# Mutating a minibinder against an intradiol dioxygenase

The target is an intradiol ring-cleavage dioxygenase from Flavobacteriaceae.

Target sequence: MSFDQITFYSKKFLILSCVISLSCQSQIRDNDLRNVGGKCEGCEALYEYGDKFLNETDTIPGFKEYSPKIKIHGTIYKNDGVSPAEDIILYFYHTNQEGIYDNKGKTKNWIARHGIHRGWIKTDKSGHFEIYTFRPASYPNSIAPQHIHMTIKEPNTIPYYIDDIFFRDDPNFNSEFDKGNEARAGSGVITLKKNKGIWEARRDIYLGQNIPDY

Starting binder: PTIAEVERLLREARARYGRLYAEFERLERVLARLPKGSPDDKRTMREYMRVFRATERARERVNALERQLEEMQ

A model of the two together, with the target as the first chain:
Amino acid sequence: MSFDQITFYSKKFLILSCVISLSCQSQIRDNDLRNVGGKCEGCEALYEYGDKFLNETDTIPGFKEYSPKIKIHGTIYKNDGVSPAEDIILYFYHTNQEGIYDNKGKTKNWIARHGIHRGWIKTDKSGHFEIYTFRPASYPNSIAPQHIHMTIKEPNTIPYYIDDIFFRDDPNFNSEFDKGNEARAGSGVITLKKNKGIWEARRDIYLGQNIPDY
Amino acid sequence: PTIAEVERLLREARARYGRLYAEFERLERVLARLPKGSPDDKRTMREYMRVFRATERARERVNALERQLEEMQ
């Protein structure tokens, strides 16, 4: 190996390093996230999963302690209505058995407003998800139906609302309430059926369905 | 944004939430008086659900602005 060959390699390596640095700077804006679904105040709560490893199944705080225990499962479909959607984050939260967003005295982050009964799933290639939780109560002194809030993030979007979960057997619910819903990513109305001590229902999610600016 | 600008936005958000919440409660009183299953009952339930949804979103805006103000102070 001659002295000139060593010097040549050193100069080529330095040139390549400079090109790599410039390319990184020029890519700052390549991945602008799509803003779909309209205004979504509080949707940033979705980013609060912290160090939690997300997978297609989540058990929400309070599942062990409270009843009735429920399992909500389904498939997230792409905008074609048939293809499973991978890498979708679904954030959800609900009231306790008194109809309160119980924060256990925590005052920082969105847990202060959404309470402790919240969770996240992230789909794999199957698009499948499962949520284990308990049935929330309606707000005190109101005829508003029981509900679970739902927020979606796709890899290329900012987070956006989809239809809440509503319970068809809720005394405060009827089919006329459903006609007032937007059907964002499909209807959120579920029918619970008891299976081995847990009440189960399906909620399929259709990305882009009735989502503004999708 | 400045603290004063966020405070102004928060006052506006609280006012909007207050109006929606009042309409939400008004529709509950209307529903309490209507014959169950009547045409007016069904129409009012659909409107009630739309106002419920709007009220929930208005509360989230108040929550977001309150948190923003707390972080700035």

All structures and binding effects here are computed predictions, not measurements.

## 1. What does E60W do to the starting binder?

Prediction: E60W greatly diminishes modelled binding. The binder's glutamate lies against target E41 and hydrogen-bonds to target H114. Tryptophan gives up both contacts and meets target Y161 instead, suggesting that a bulky ring fits this polar spot poorly. The starting binder remains the parent.

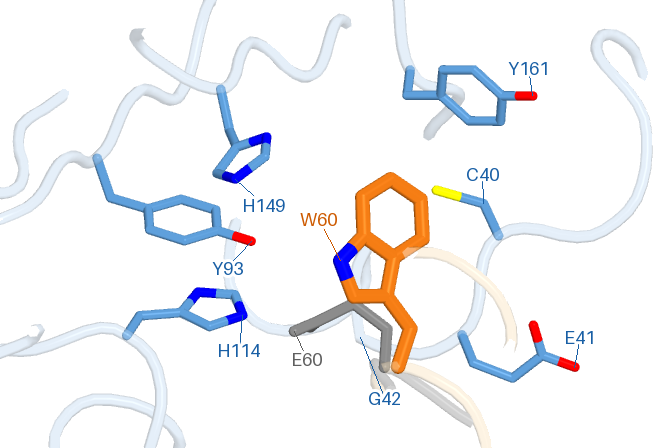
E60W near target E41, H114 and Y161, with the old side chain gray, the new one orange and target residues blue. Throughout, dashed lines are the polar contacts of just the one model drawn; the description keeps to bonds found in a majority of the models.

## 2. How does N63R fare?

Prediction: N63R comes out far behind. The parent's asparagine touches target W110 and hydrogen-bonds to target R113. The mutant cannot be placed reliably, so repulsion between the new arginine and R113 is only a possible explanation.

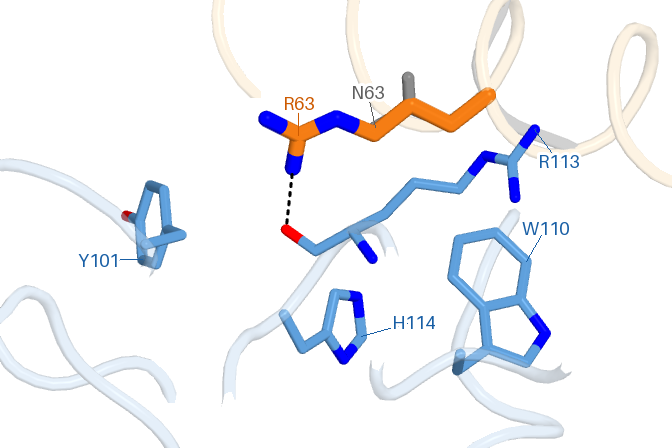
N63R beside target W110 and R113.

## 3. What happens with R46K?

Prediction: R46K is expected to be strongly deleterious. Arginine forms a salt bridge with target E176 and rests against target K179, whereas lysine only grazes E176. The charge is the same, so arginine's reach and broad guanidinium group probably matter.

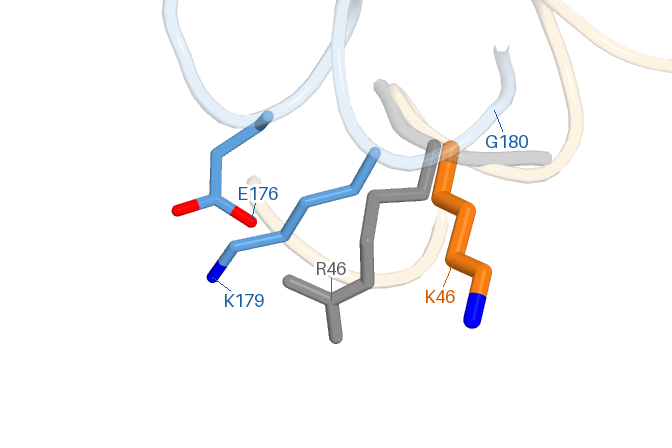
R46K beside target E176 and K179.

## 4. How does L31W/E60M compare with the parent?

Prediction: L31W/E60M underperforms badly in silico. In the parent, L31 brushes target I143 and E60 hydrogen-bonds to target H114. Methionine cannot replace that bond, but with two mutations and no dependable model of the complex, the cause stays open.

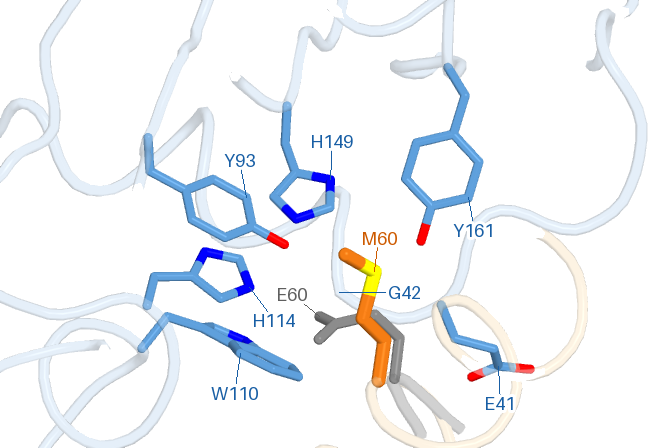
E60M near target E41 and H114, with the mutant laid onto the parent's pose.

## 5. What is the effect of R53F/N63Q?

Prediction: R53F/N63Q sharply reduces computed binding. It removes the binder arginine that pairs with target E182 and bonds to the G180 backbone, and lengthens the amide that bonds to target R113. The mutant's placement is uncertain, and neither mutation can be blamed alone.

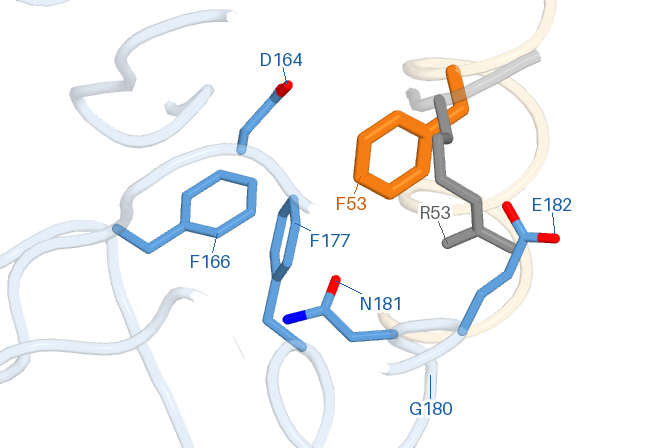
R53F near target F166, G180 and E182.

## 6. What does R67V do?

Prediction: R67V greatly boosts modelled binding. Valine loses arginine's hydrogen bond to the target N109 backbone, but nestles against target N109, W110 and R113. Binder E70 now bonds to that backbone and touches target K108, while binder R53 loses its links to target G180 and E182. A compact, uncharged side chain may better suit a patch bordered by tryptophan and positive charges. This mutant becomes the parent.

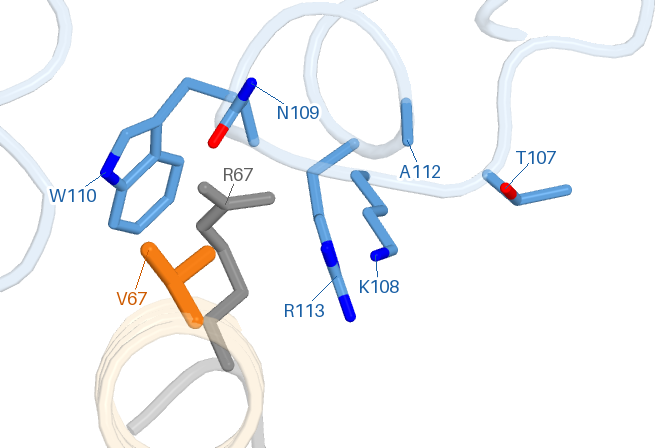
R67V among target N109, W110 and R113.

## 7. How does N63M compare?

Prediction: With N63M, computed binding is essentially unchanged. Methionine lies against target W110 and R113, just as asparagine does in this parent, so an amide appears dispensable here. The parent keeps N63.

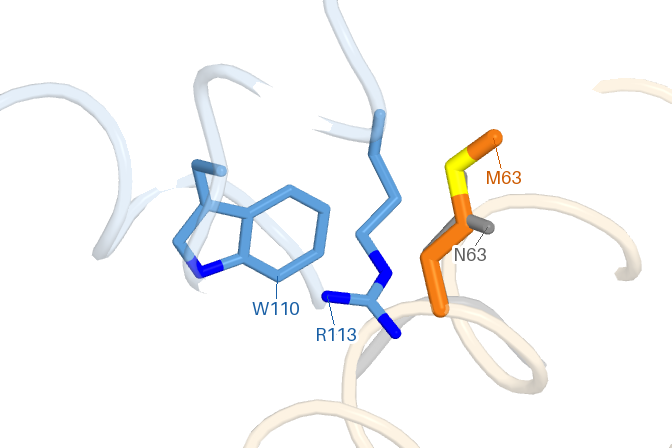
N63M beside target W110 and R113.

## 8. What follows from M49A?

Prediction: M49A comes out ahead. Methionine touches target F177, G180 and N181; alanine keeps F177 and G180, and binder R53 regains its hydrogen bond to the G180 backbone. The smaller side chain may ease crowding against this stretch of the target. M49A is carried forward.

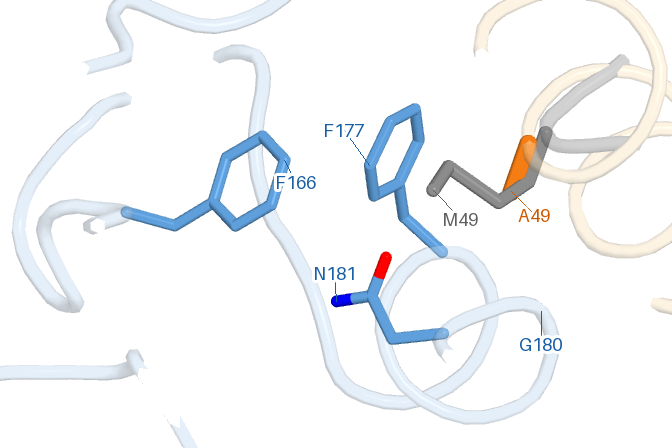
M49A near target F177, G180 and N181.

## 9. How does E56L/A64K fare?

Prediction: E56L/A64K is about neutral in silico. Leucine stays against target Y139 and reaches target F3, but lacks glutamate's hydrogen bond to Y139. Lysine keeps alanine's contact with target W110, adding contact with target E41 and a salt bridge to target E44. Gain and loss may cancel, or both may be small. Neither mutation is kept.

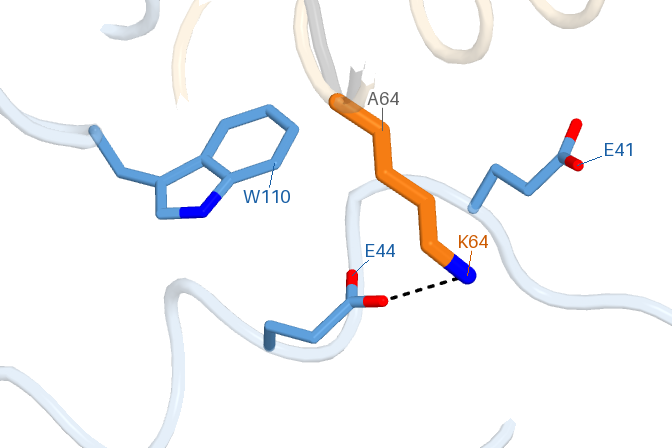
A64K near target E41, E44 and W110, with the parent laid onto the mutant's pose.

## 10. What happens with E28I?

Prediction: E28I reduces expected binding. The binder's glutamate hydrogen-bonds to target S142 and the I143 backbone. Isoleucine still touches I143 but makes neither bond, suggesting that this loop needs a polar partner. The parent stands.

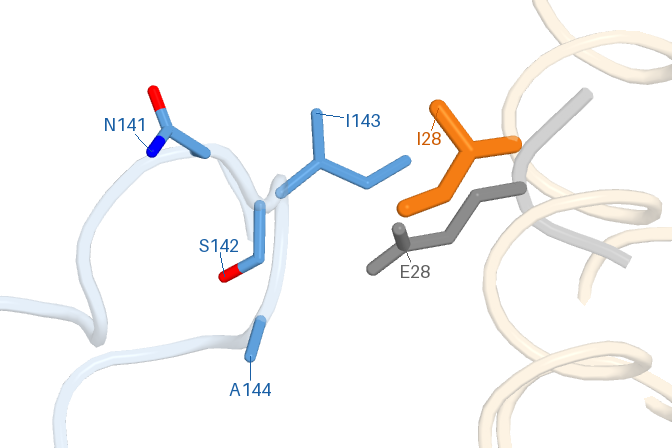
E28I beside target S142 and I143.

## 11. What is the effect of A64I/E70N?

Prediction: A64I/E70N falls behind the parent. Isoleucine keeps contact with target W110 and adds target E41. Asparagine, however, loses glutamate's hold on the target: the K108 contact, the N109 backbone bond and the R113 salt bridge. Binder V67 also parts from target N109 and W110. E70N seems the likelier cause, though it is not tested alone.

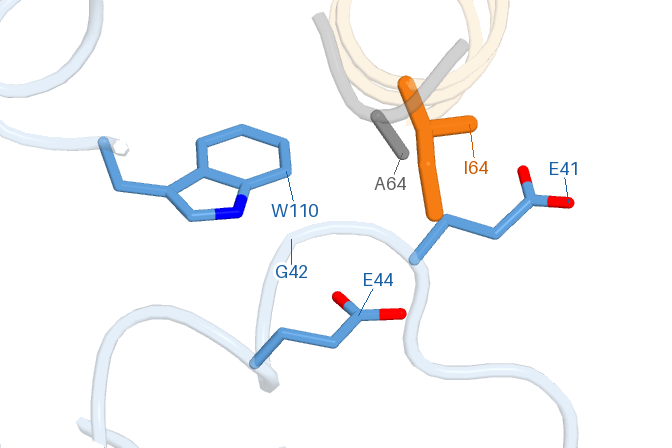
A64I near target E41 and W110.

## 12. How does E25K/R53F compare?

Prediction: E25K/R53F outperforms the parent in silico and replaces it. Binder E25 has no lasting target contact, whereas lysine hydrogen-bonds to the target N141 backbone. In this parent, R53 bonds to the target G180 backbone and again pairs with target E182; phenylalanine instead settles among target F166, F177, G180 and N181, a plausible home for an aromatic ring. Either mutation could supply the gain. R53F also appears in mutant 5, whose setback may therefore reflect N63Q or the different parent, which still had M49 and R67.

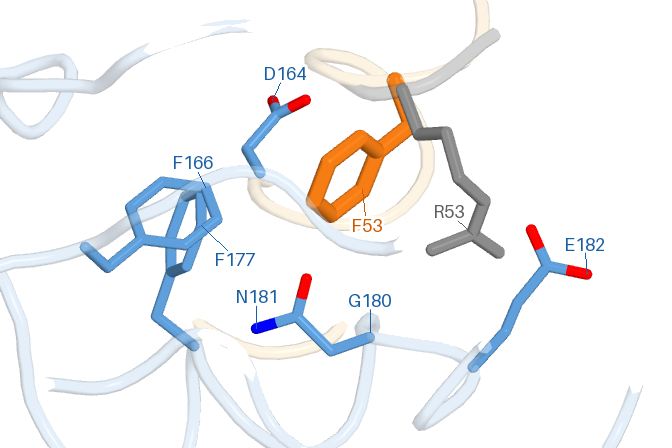
R53F among target F166, F177, G180 and N181.

## 13. What does R61Y do?

Prediction: R61Y leaves modelled binding about the same. Tyrosine retains contact with target E41, losing both arginine's salt bridge to it and the nearby like charge of target K39. The lost attraction and repulsion may balance. R61 stays.

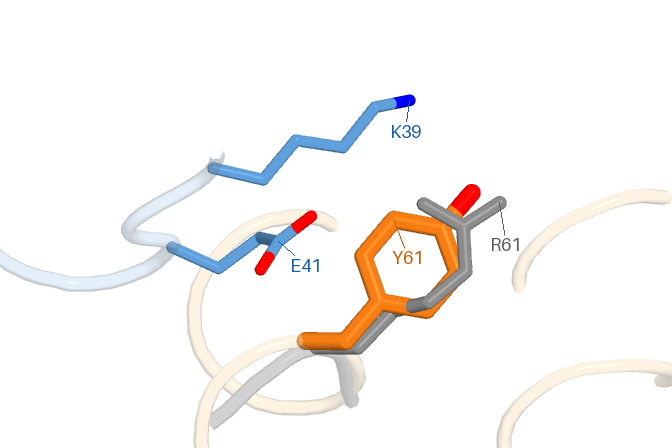
R61Y beside target K39 and E41.

## 14. What follows from E56I?

Prediction: E56I is expected to be neutral. Isoleucine trades glutamate's hydrogen bond to target Y139 for contact with target H149. Together with mutant 9, this suggests that nonpolar contact can stand in for that bond. The parent keeps E56.

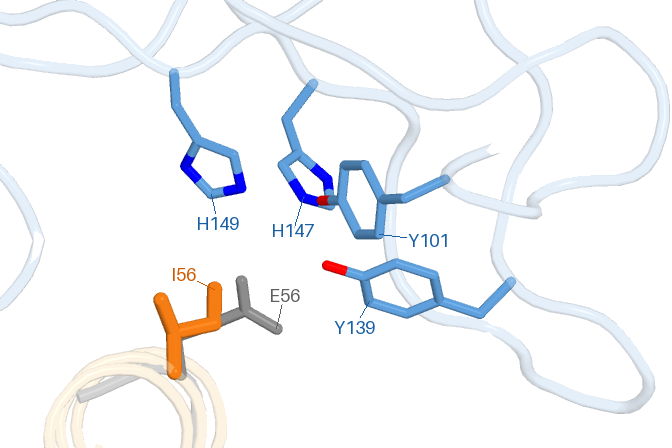
E56I near target Y139 and H149.

## 15. How does K25L/E71F fare?

Prediction: K25L/E71F comes out level with the parent. Leucine loses lysine's bond to the target N141 backbone, while phenylalanine only skims target N109 from a previously unengaged position. This hints that R53F matters more than E25K in mutant 12, although E71F could mask a loss. Neither mutation is adopted.

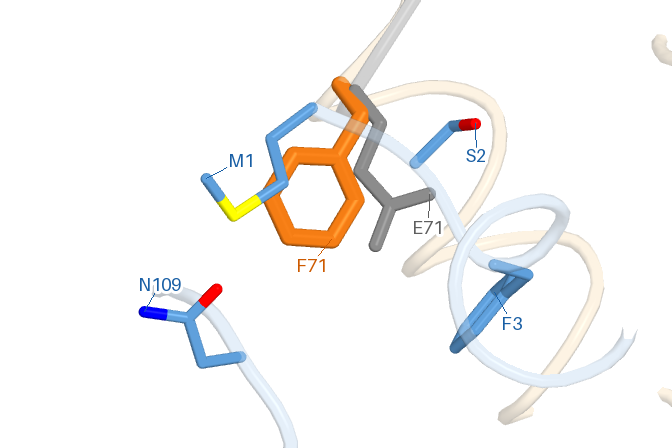
E71F near target F3 and N109.

## 16. What happens with F52P/R59V?

Prediction: F52P/R59V severely reduces computed binding. Binder F52 contacts target A144, H147 and F177, of which proline keeps only F177, and valine loses arginine's hydrogen bond to target Y139. The binder shifts, and its K42, R46 and Y48 lose contacts too. Proline probably disturbs the second helix, but the two mutations' effects cannot be separated.

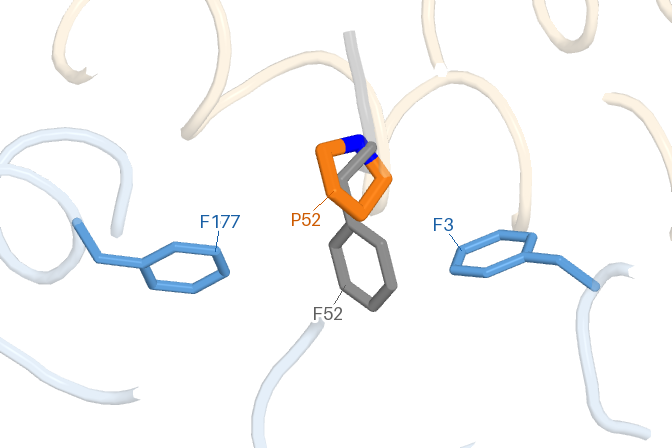
F52P near target F3 and F177, with the parent laid onto the mutant's pose.

## The final design and what this target wants

The best design in the series carries E25K/M49A/R53F/R67V, and its predicted binding is greatly improved over the start.

Final binder: PTIAEVERLLREARARYGRLYAEFKRLERVLARLPKGSPDDKRTMREYARVFFATERARERVNALEVQLEEMQ

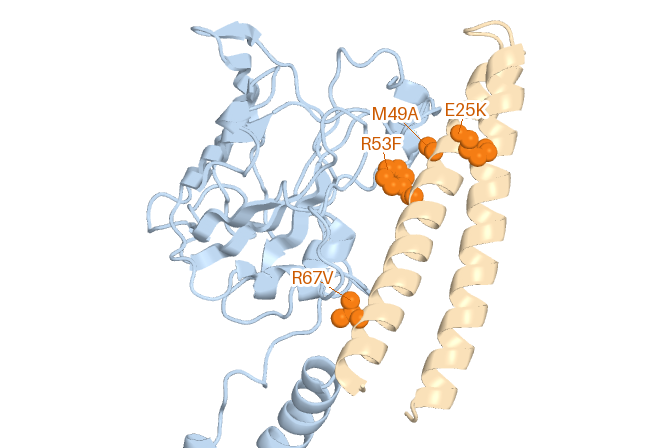
The final complex, with the target pale blue, the binder pale orange and the side chains of E25K/M49A/R53F/R67V as orange spheres.

The predictions favor a nonpolar center on the binder's second helix. Aromatic Y48, F52 and F53 cover target I143, A144, H147, F166 and F177, with a small alanine beside them at binder position 49. Further along, compact V67 suits the surface around target W110 better than arginine does.

Around these contacts, the predictions favor specific polar partners on the binder: glutamate at 28 for target S142 and the I143 backbone, arginine at 46 for target E176, glutamate at 60 for target H114, and probably glutamate at 70 for target R113 and the N109 backbone. Binder positions 56 and 61 are more permissive, and 63 accepts asparagine or methionine.

The modelled results argue against lysine at binder position 46, arginine at 63, and hydrophobic replacements for the glutamates at 28 and 60. On the less certain evidence of paired mutations, they also favor keeping E70 and avoiding proline within the second helix.